The target is a MerR family DNA-binding transcriptional regulator from Betaproteobacteria.

Target sequence: MSPSPRPTPADDLPEDALPEAGDDAGPLFTITELATEFDITPRAIRFYEDMGLLTPARAGRNRVYTQRDRTRLKLTLRGKRLGLSLQEIKQLVDMYDNQSDTVPQLRAFLGVLDQHRKQLQQQLSDIEVTLAEIAQHEERCHALLAEAGQPVDS

Starting minibinder sequence: GPLTSAERIARARAVAAEFINNATTEEQFERLFDEFFDLGAKLKPEHQTEALRLLNAMEASYQAWKAQ

The two are predicted to dock like this:
Amino acid sequence: MSPSPRPTPADDLPEDALPEAGDDAGPLFTITELATEFDITPRAIRFYEDMGLLTPARAGRNRVYTQRDRTRLKLTLRGKRLGLSLQEIKQLVDMYDNQSDTVPQLRAFLGVLDQHRKQLQQQLSDIEVTLAEIAQHEERCHALLAEAGQPVDS
Amino acid sequence: GPLTSAERIARARAVAAEFINNATTEEQFERLFDEFFDLGAKLKPEHQTEALRLLNAMEASYQAWKAQ
């Protein structure tokens, strides 16, 4: 670093610096602040940005994140924890963008959740069937070993 | 030249496999996460869903390792 006098706040904009408020009236966040808040890396945030889940503005070289972006990140992480697909996460996140929670949007999201529940319930049923088949084969193997004088658990 | 999206996702699969099957130290996990995210940065939409699934699998493996 070359030595220099400390510039004014407008001239001293480190990578995480925030600009003055513009089109968004709420608070602005740096990538480091969001990464720290959600206990993820800045690279994970950029990964979600590349997927279209976040659309930060720029202040010179630096990305700035609004309260809207913060909420989108929070919903993205929540959708991931629930096991939603990328398209389902986009639907969840975009529902917030259109307005406050309304009855039509709530009903649409309930439909998304219902389809996800049904898919998981089908997977559980398939697993239960497979486990029952394994148990039947185990019973047969034990019976054959017993007939041969070779019980398994001894 | 620069990697195509198909080349990036193929390498991302390999990074995820190394992460899940071979990594045993915090430094290894951090380096492989960094490499995975670098590869994911320019994926076409057709590969983004798979990349998210790979990331979910890597994160699950990492959390299981941390719980030991």
């Amino acid at each position: 670093m070359s030595p220099s006098p400390r510039p004014t706040p407008a001239d001293d904009l480190p990578e995480d610096a925030l600009p003055e408020a513009g089109d968004d009236a709420g608070p602005l966040f740096t990538i480091t602040e969001l990464a720290t808040e959600f206990d993820i890396t800045p690279r994970a945030i950029r990964f979600y940005e590349d997927m279209g889940l976040l659309t930060p503005a720029r202040a010179g070289r630096n990305r700035v994140y609004t309260q809207r972006d913060r909420t989108r990140l929070k919903l993205t992480l929540r959708g991931k924890r629930l096991g939603l697909s990328l398209q389902e996460i986009k639907q969840l996140v975009d529902m917030y963008d259109n307005q406050s929670d309304t009855v039509p949007q709530l009903r649409a999201f309930l439909g998304v959740l219902d389809q996800h529940r049904k898919q998981l319930q089908q997977q559980l049923s398939d697993i239960e069937v497979t486990l029952a088949e394994i148990a039947q084969h185990e019973e047969r193997c034990h019976a054959l070993l017993a007939e041969a004088g070779q019980p398994v658990d001894s | 030249g620069p990697l195509t999206s198909a080349e990036r996702i193929a390498r991302a699969r390999a990074v995820a496999a190394e992460f899940i099957n071979n990594a045993t130290t915090e430094e290894q996990f951090e380096r492989l996460f960094d490499e995975f995210f670098d590869l994911g940065a320019k994926l076409k939409p057709e590969h983004q869903t798979e990349a998210l699934r790979l990331l979910n699998a890597m994160e699950a493996s990492y959390q299981a390792w941390k719980a030991q």

All structures here, and the effect of every substitution, are computed predictions rather than measurements.

## Variant 1: Gln63

With phenylalanine in place of Gln63, in the binder's third helix, predicted affinity decreases. The glutamine has no consistent contact with the target, and the variant cannot be placed on it reliably, so the contacts offer no explanation. The starting design remains the reference, against which the next substitution is made and judged.

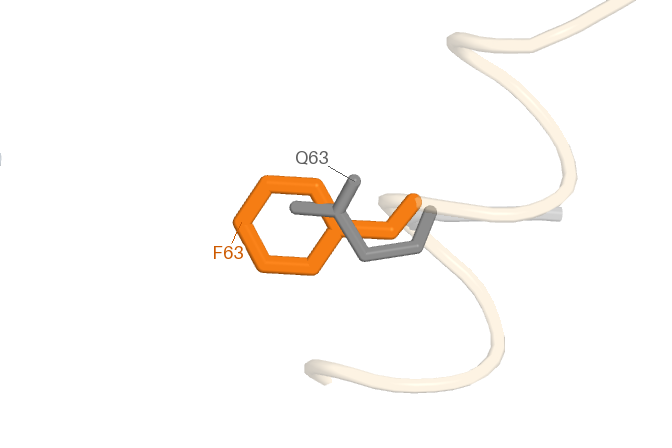
Phenylalanine (orange) in place of Gln63 (gray), overlaid on the reference pose, with no target residue (blue in other close-ups) near enough to draw. Each close-up shows one of several predicted models, with close polar atoms joined by dashes; the text follows the consensus of the predictions, so the two can differ.

## Variant 2: Asn56

Threonine in place of Asn56, also in the third helix, improves the modelled interface. Both side chains hydrogen-bond to the target's Lys80, so the contact alone does not explain the gain. Threonine's branched, less flexible side chain may hold its oxygen in position more readily. This variant becomes the reference, and Thr56 is carried forward.

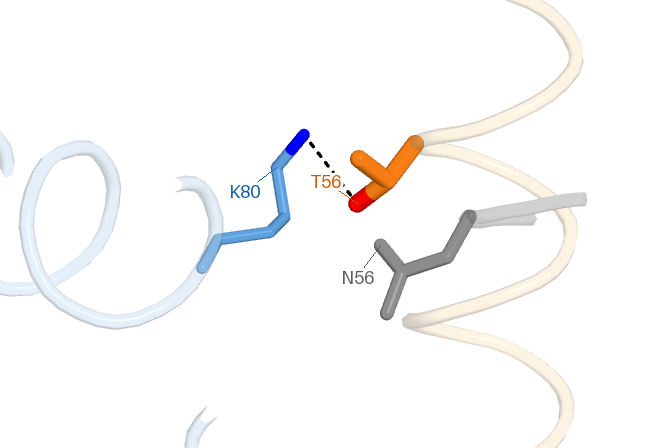
Threonine in place of Asn56, beside target Lys80.

## Variant 3: Gln63

Phenylalanine in place of Gln63, now alongside Thr56, is again predicted to bind worse. Where glutamine has no lasting partner, the ring rests against the target's Asp39. A nonpolar ring may hinder the hydration of that carboxylate, so an added contact need not help.

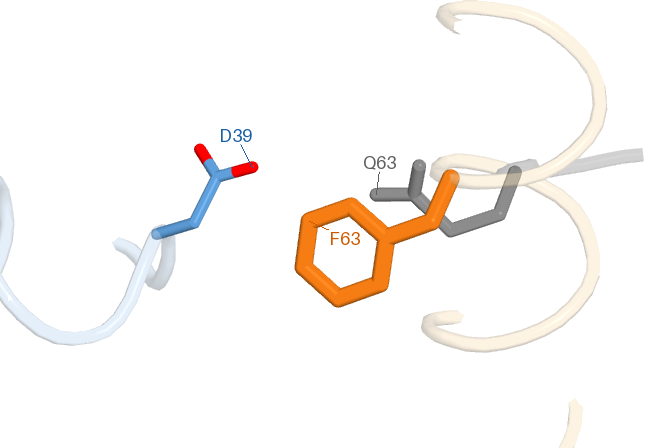
Phenylalanine in place of Gln63, beside target Asp39.

## Variant 4: Ala41

Computed binding goes down with lysine in place of Ala41, in the binder's second helix. The alanine only grazes the target's Asp50. Lysine could in principle pair with that acid, but it ends up near the target's Arg43, where the positive charges probably repel.

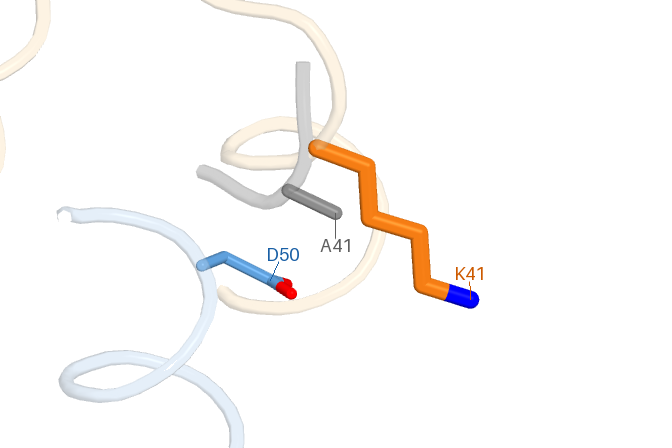
Lysine in place of Ala41, with target Asp50.

## Variant 5: Leu55

Lysine in place of Leu55, in the third helix, lowers predicted affinity sharply. The leucine nestles against the target's Phe47 and Tyr48, whereas the variant has no dependable binding arrangement. Burying a charge against these aromatic rings is likely to be costly.

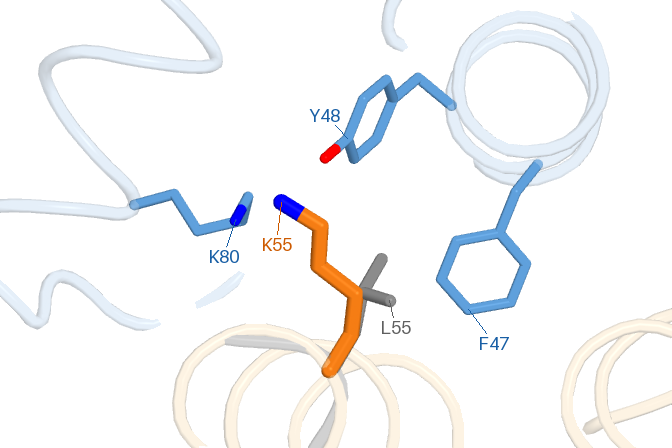
Lysine in place of Leu55, overlaid on the reference pose, with target Phe47, Tyr48 and Lys80.

## Variant 6: Gln48

With methionine in place of Gln48, early in the third helix, the modelled interface deteriorates greatly. Glutamine lies against the target's Met51 and Leu86. These hydrophobic neighbours might seem to suit methionine, yet the binder's placement becomes uncertain, suggesting that the polar amide contributes something beyond packing.

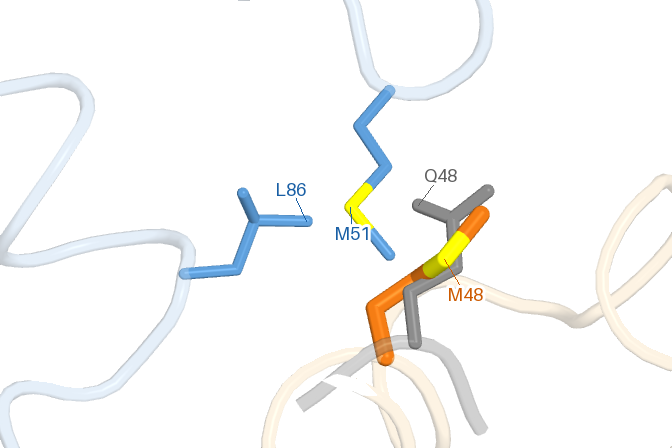
Methionine in place of Gln48, with target Met51 and Leu86.

## Variant 7: Asp38

Predicted affinity is lower with glutamate in place of Asp38, in the second helix. Aspartate forms a salt bridge with the target's Arg43, while glutamate finds no regular partner. The charge is unchanged, so the extra methylene probably carries the carboxylate out of position.

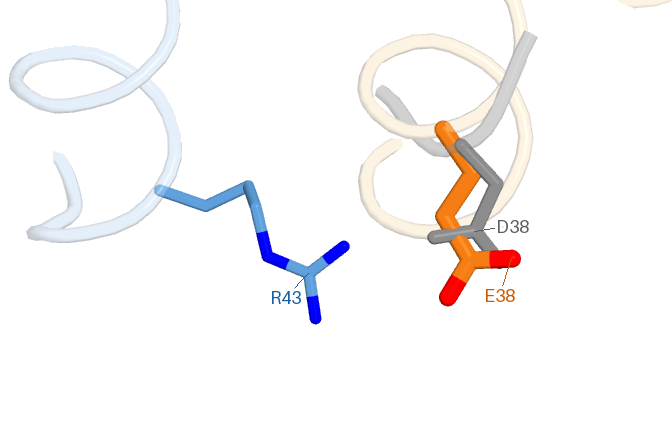
Glutamate in place of Asp38, with target Arg43.

## Variant 8: Gln48

The binder with aspartate in place of Gln48 is predicted to bind far worse. Glutamine's packing against the target's Met51 and Leu86 gives way to a poorly defined complex. Aspartate is shorter and charged, so it may both lose reach and sit badly on this nonpolar patch.

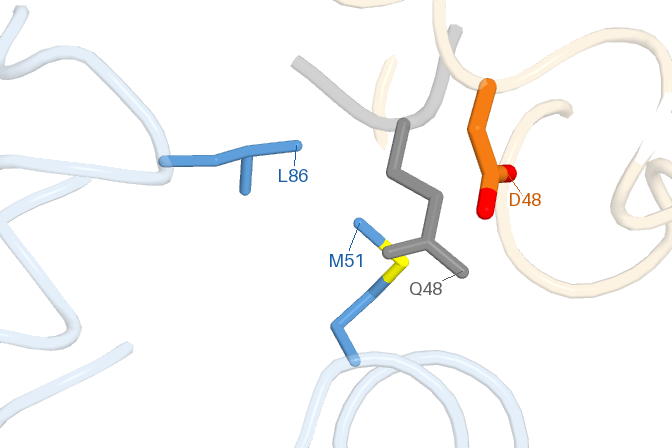
Aspartate in place of Gln48, with target Met51 and Leu86.

## Variant 9: Phe37

Tyrosine in place of Phe37, in the second helix, sends computed binding steeply down. Phenylalanine fits against the target's Arg43, Ala44 and Phe47, but with tyrosine no convincing complex emerges. The only addition is a hydroxyl, which may lack room or a hydrogen-bonding partner here.

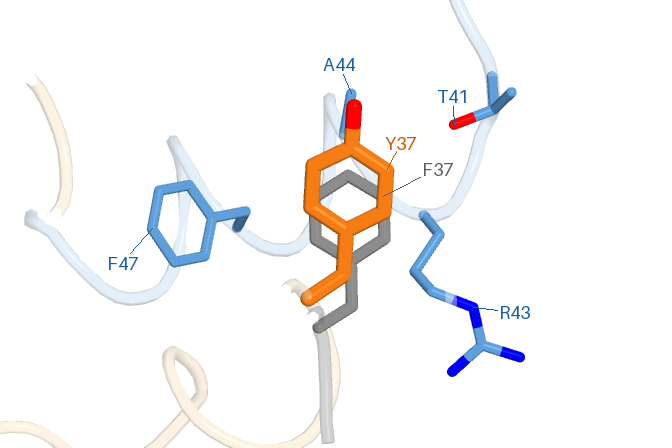
Tyrosine in place of Phe37, with target Thr41, Arg43, Ala44 and Phe47.

## Variant 10: Asp38

With glutamine in place of the binder's Asp38, predicted affinity is much lower. The salt bridge to the target's Arg43 disappears with nothing to replace it, and the binder's Leu52 and Leu55 also lose contact with the target's Tyr48. Together with the glutamate result, this suggests that aspartate's charge and length both help seat this reference.

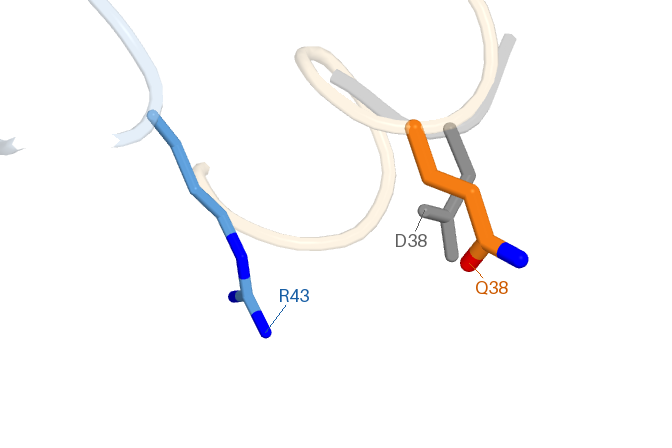
Glutamine in place of Asp38, with target Arg43.

## Variant 11: Ala6

Proline in place of Ala6, in the first helix, decreases predicted affinity. Neither residue engages the target consistently, and the binder's Asp34 even gains packing against the target's Arg43. The contacts leave this loss unexplained.

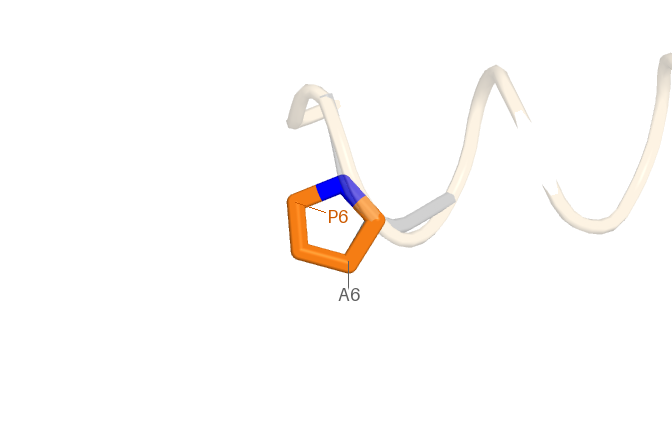
Proline in place of Ala6, with the reference binder overlaid on the variant's pose and no target residue near enough to draw.

## Variant 12: Leu55

The modelled interface deteriorates severely with methionine in place of the binder's Leu55. Leucine sits against the target's Phe47 and Tyr48, while the variant's position is unresolved. Since lysine also fares badly, the site seems to favor leucine's compact, branched shape as well as its nonpolar character.

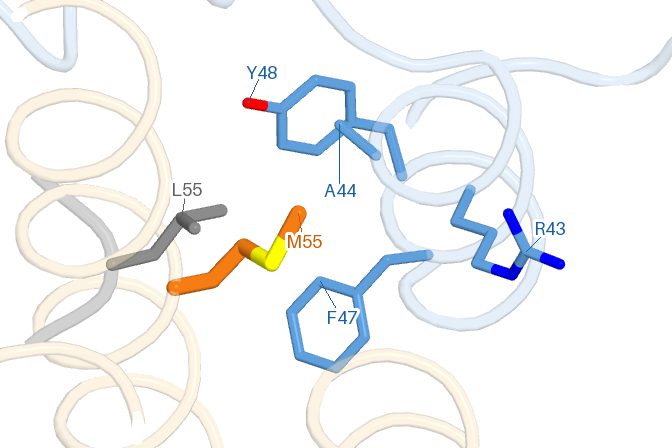
Methionine in place of Leu55, with target Arg43, Ala44, Phe47 and Tyr48.

## Variant 13: Phe37

With leucine in place of the binder's Phe37, predicted affinity increases. On the target, leucine keeps the contacts with Arg43 and Phe47 and exchanges Ala44 for Arg46.

The binder also shifts as a whole. Its Glu30 and Phe33 now lean on the target's Arg43, and its Asp34 gains a salt bridge to the target's Arg46. In exchange, the salt bridges from binder Asp38 to target Arg43 and from binder Glu59 to target Lys80 are lost, as is the packing of binder Leu52 against target Tyr48.

A smaller side chain may let the second helix settle more favorably, which would also fit the result with the larger tyrosine. This variant becomes the reference, carrying both Leu37 and Thr56.

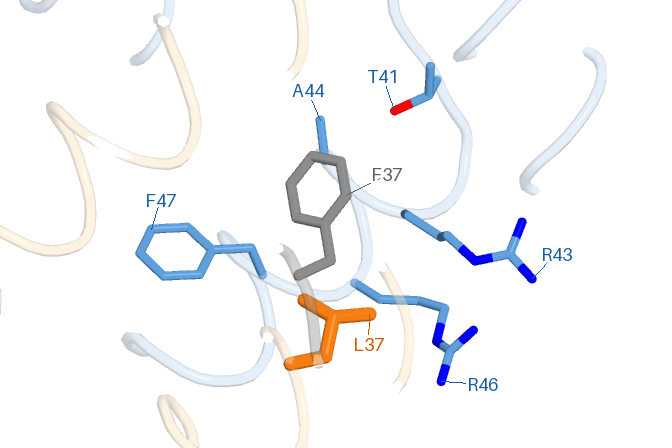
Leucine in place of Phe37, with target Thr41, Arg43, Ala44, Arg46 and Phe47.

## Variant 14: Leu52

Isoleucine in place of Leu52, in the third helix, is predicted to bind much worse. Leucine is tucked among the target's Phe47, Lys80 and Leu86, and its isomer yields no trustworthy placement. Isoleucine branches closer to the backbone, which probably spoils the fit despite an equal volume.

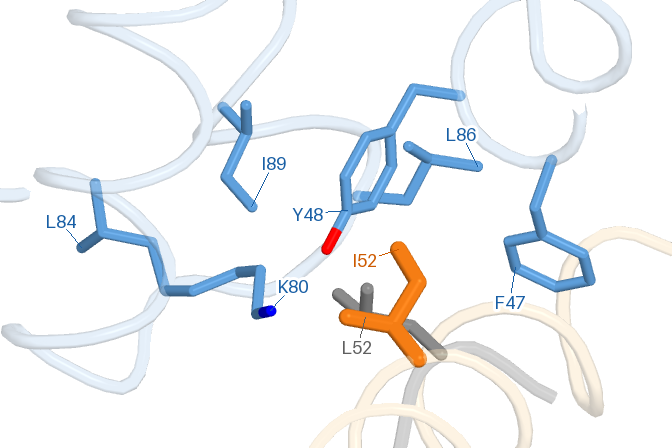
Isoleucine in place of Leu52, among target residues including Phe47, Lys80 and Leu86.

## Variant 15: Asp34

Computed binding goes far down with proline in place of Asp34, in the second helix. Aspartate forms salt bridges with the target's Arg43 and Arg46, while the variant has no well-defined bound position. Proline removes the charge and may also distort the helix, and this substitution cannot separate those effects.

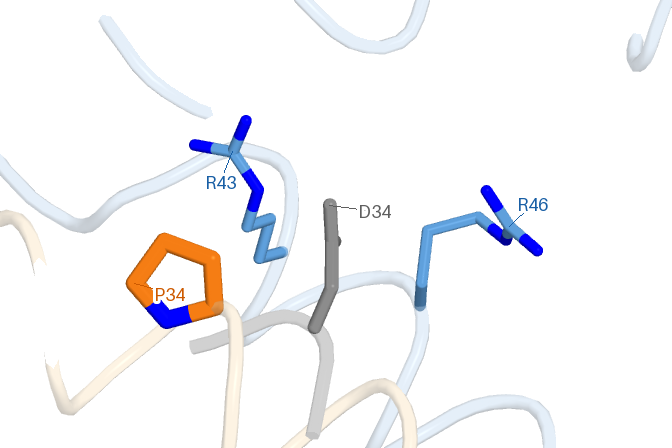
Proline in place of Asp34, with target Arg43 and Arg46.

## Variant 16: Thr56

Alanine in place of the binder's Thr56 greatly decreases predicted affinity. In this reference, threonine both hydrogen-bonds to the target's Lys80 and rests against it. With alanine the complex becomes uncertain. Asparagine and threonine can each make the hydrogen bond and alanine cannot, so its loss is a likely cause.

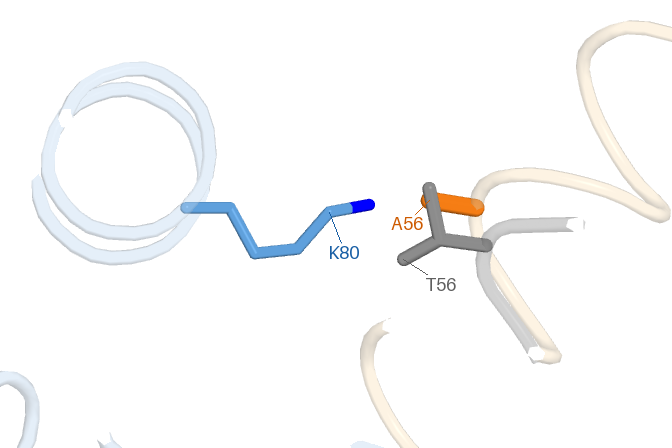
Alanine in place of Thr56, with target Lys80.

## Variant 17: Gln48

With valine in place of the binder's Gln48, the modelled interface deteriorates sharply. Glutamine now hydrogen-bonds to the target's Lys90 as well as touching its Met51 and Leu86, whereas the valine variant cannot be positioned with confidence. Methionine, aspartate and valine all lack glutamine's combination of reach and a neutral polar tip, which may be what this site requires.

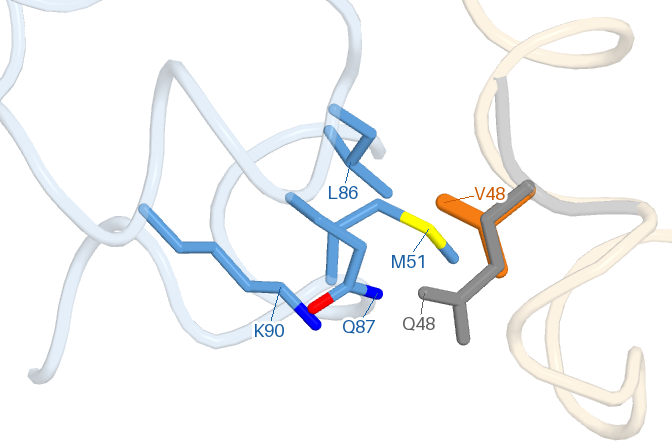
Valine in place of Gln48, overlaid on the reference pose, with target Met51, Leu86, Gln87 and Lys90.

## What the predictions favor

The best design overall is variant 13, with leucine in place of Phe37 and threonine in place of Asn56. It is predicted to bind far better than the start, and its interface is modelled with confidence.

Final sequence: GPLTSAERIARARAVAAEFINNATTEEQFERLFDEFLDLGAKLKPEHQTEALRLLTAMEASYQAWKAQ

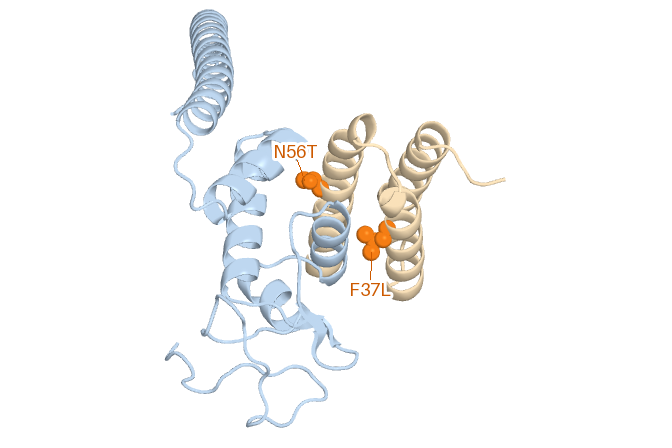
The final complex, with the target pale blue, the binder pale orange, and the binder's Leu37 and Thr56 side chains as orange spheres.

The predictions favor a binder whose second and third helices surround the target's Phe47 with nonpolar side chains, here Phe36, Leu37, Ala51, Leu52 and Leu55. Shape appears to matter closely: leucine is the best residue tried at binder positions 37, 52 and 55.

Around this core, they favor well-placed polar groups on the binder: aspartate at 34 for the target's Arg43 and Arg46, glutamine at 48 for its Met51, Leu86 and Lys90, and threonine at 56 for its Lys80. Aspartate is also preferred at binder position 38, although that was tested only before the shift removed its salt bridge. The binder's Thr49 and Arg53 meet the target from Gly83 to Leu86, and its Glu59 and Tyr62 meet the loop at target Thr41, but their preferences are untested.

The predictions disfavor a positive charge near the target's Arg43, a charge in the nonpolar core, an aromatic ring beside the target's Asp39, and proline at binder position 6 or 34. Even conservative substitutions in the binder's core, such as tyrosine at 37, isoleucine at 52 or methionine at 55, carry a large predicted cost.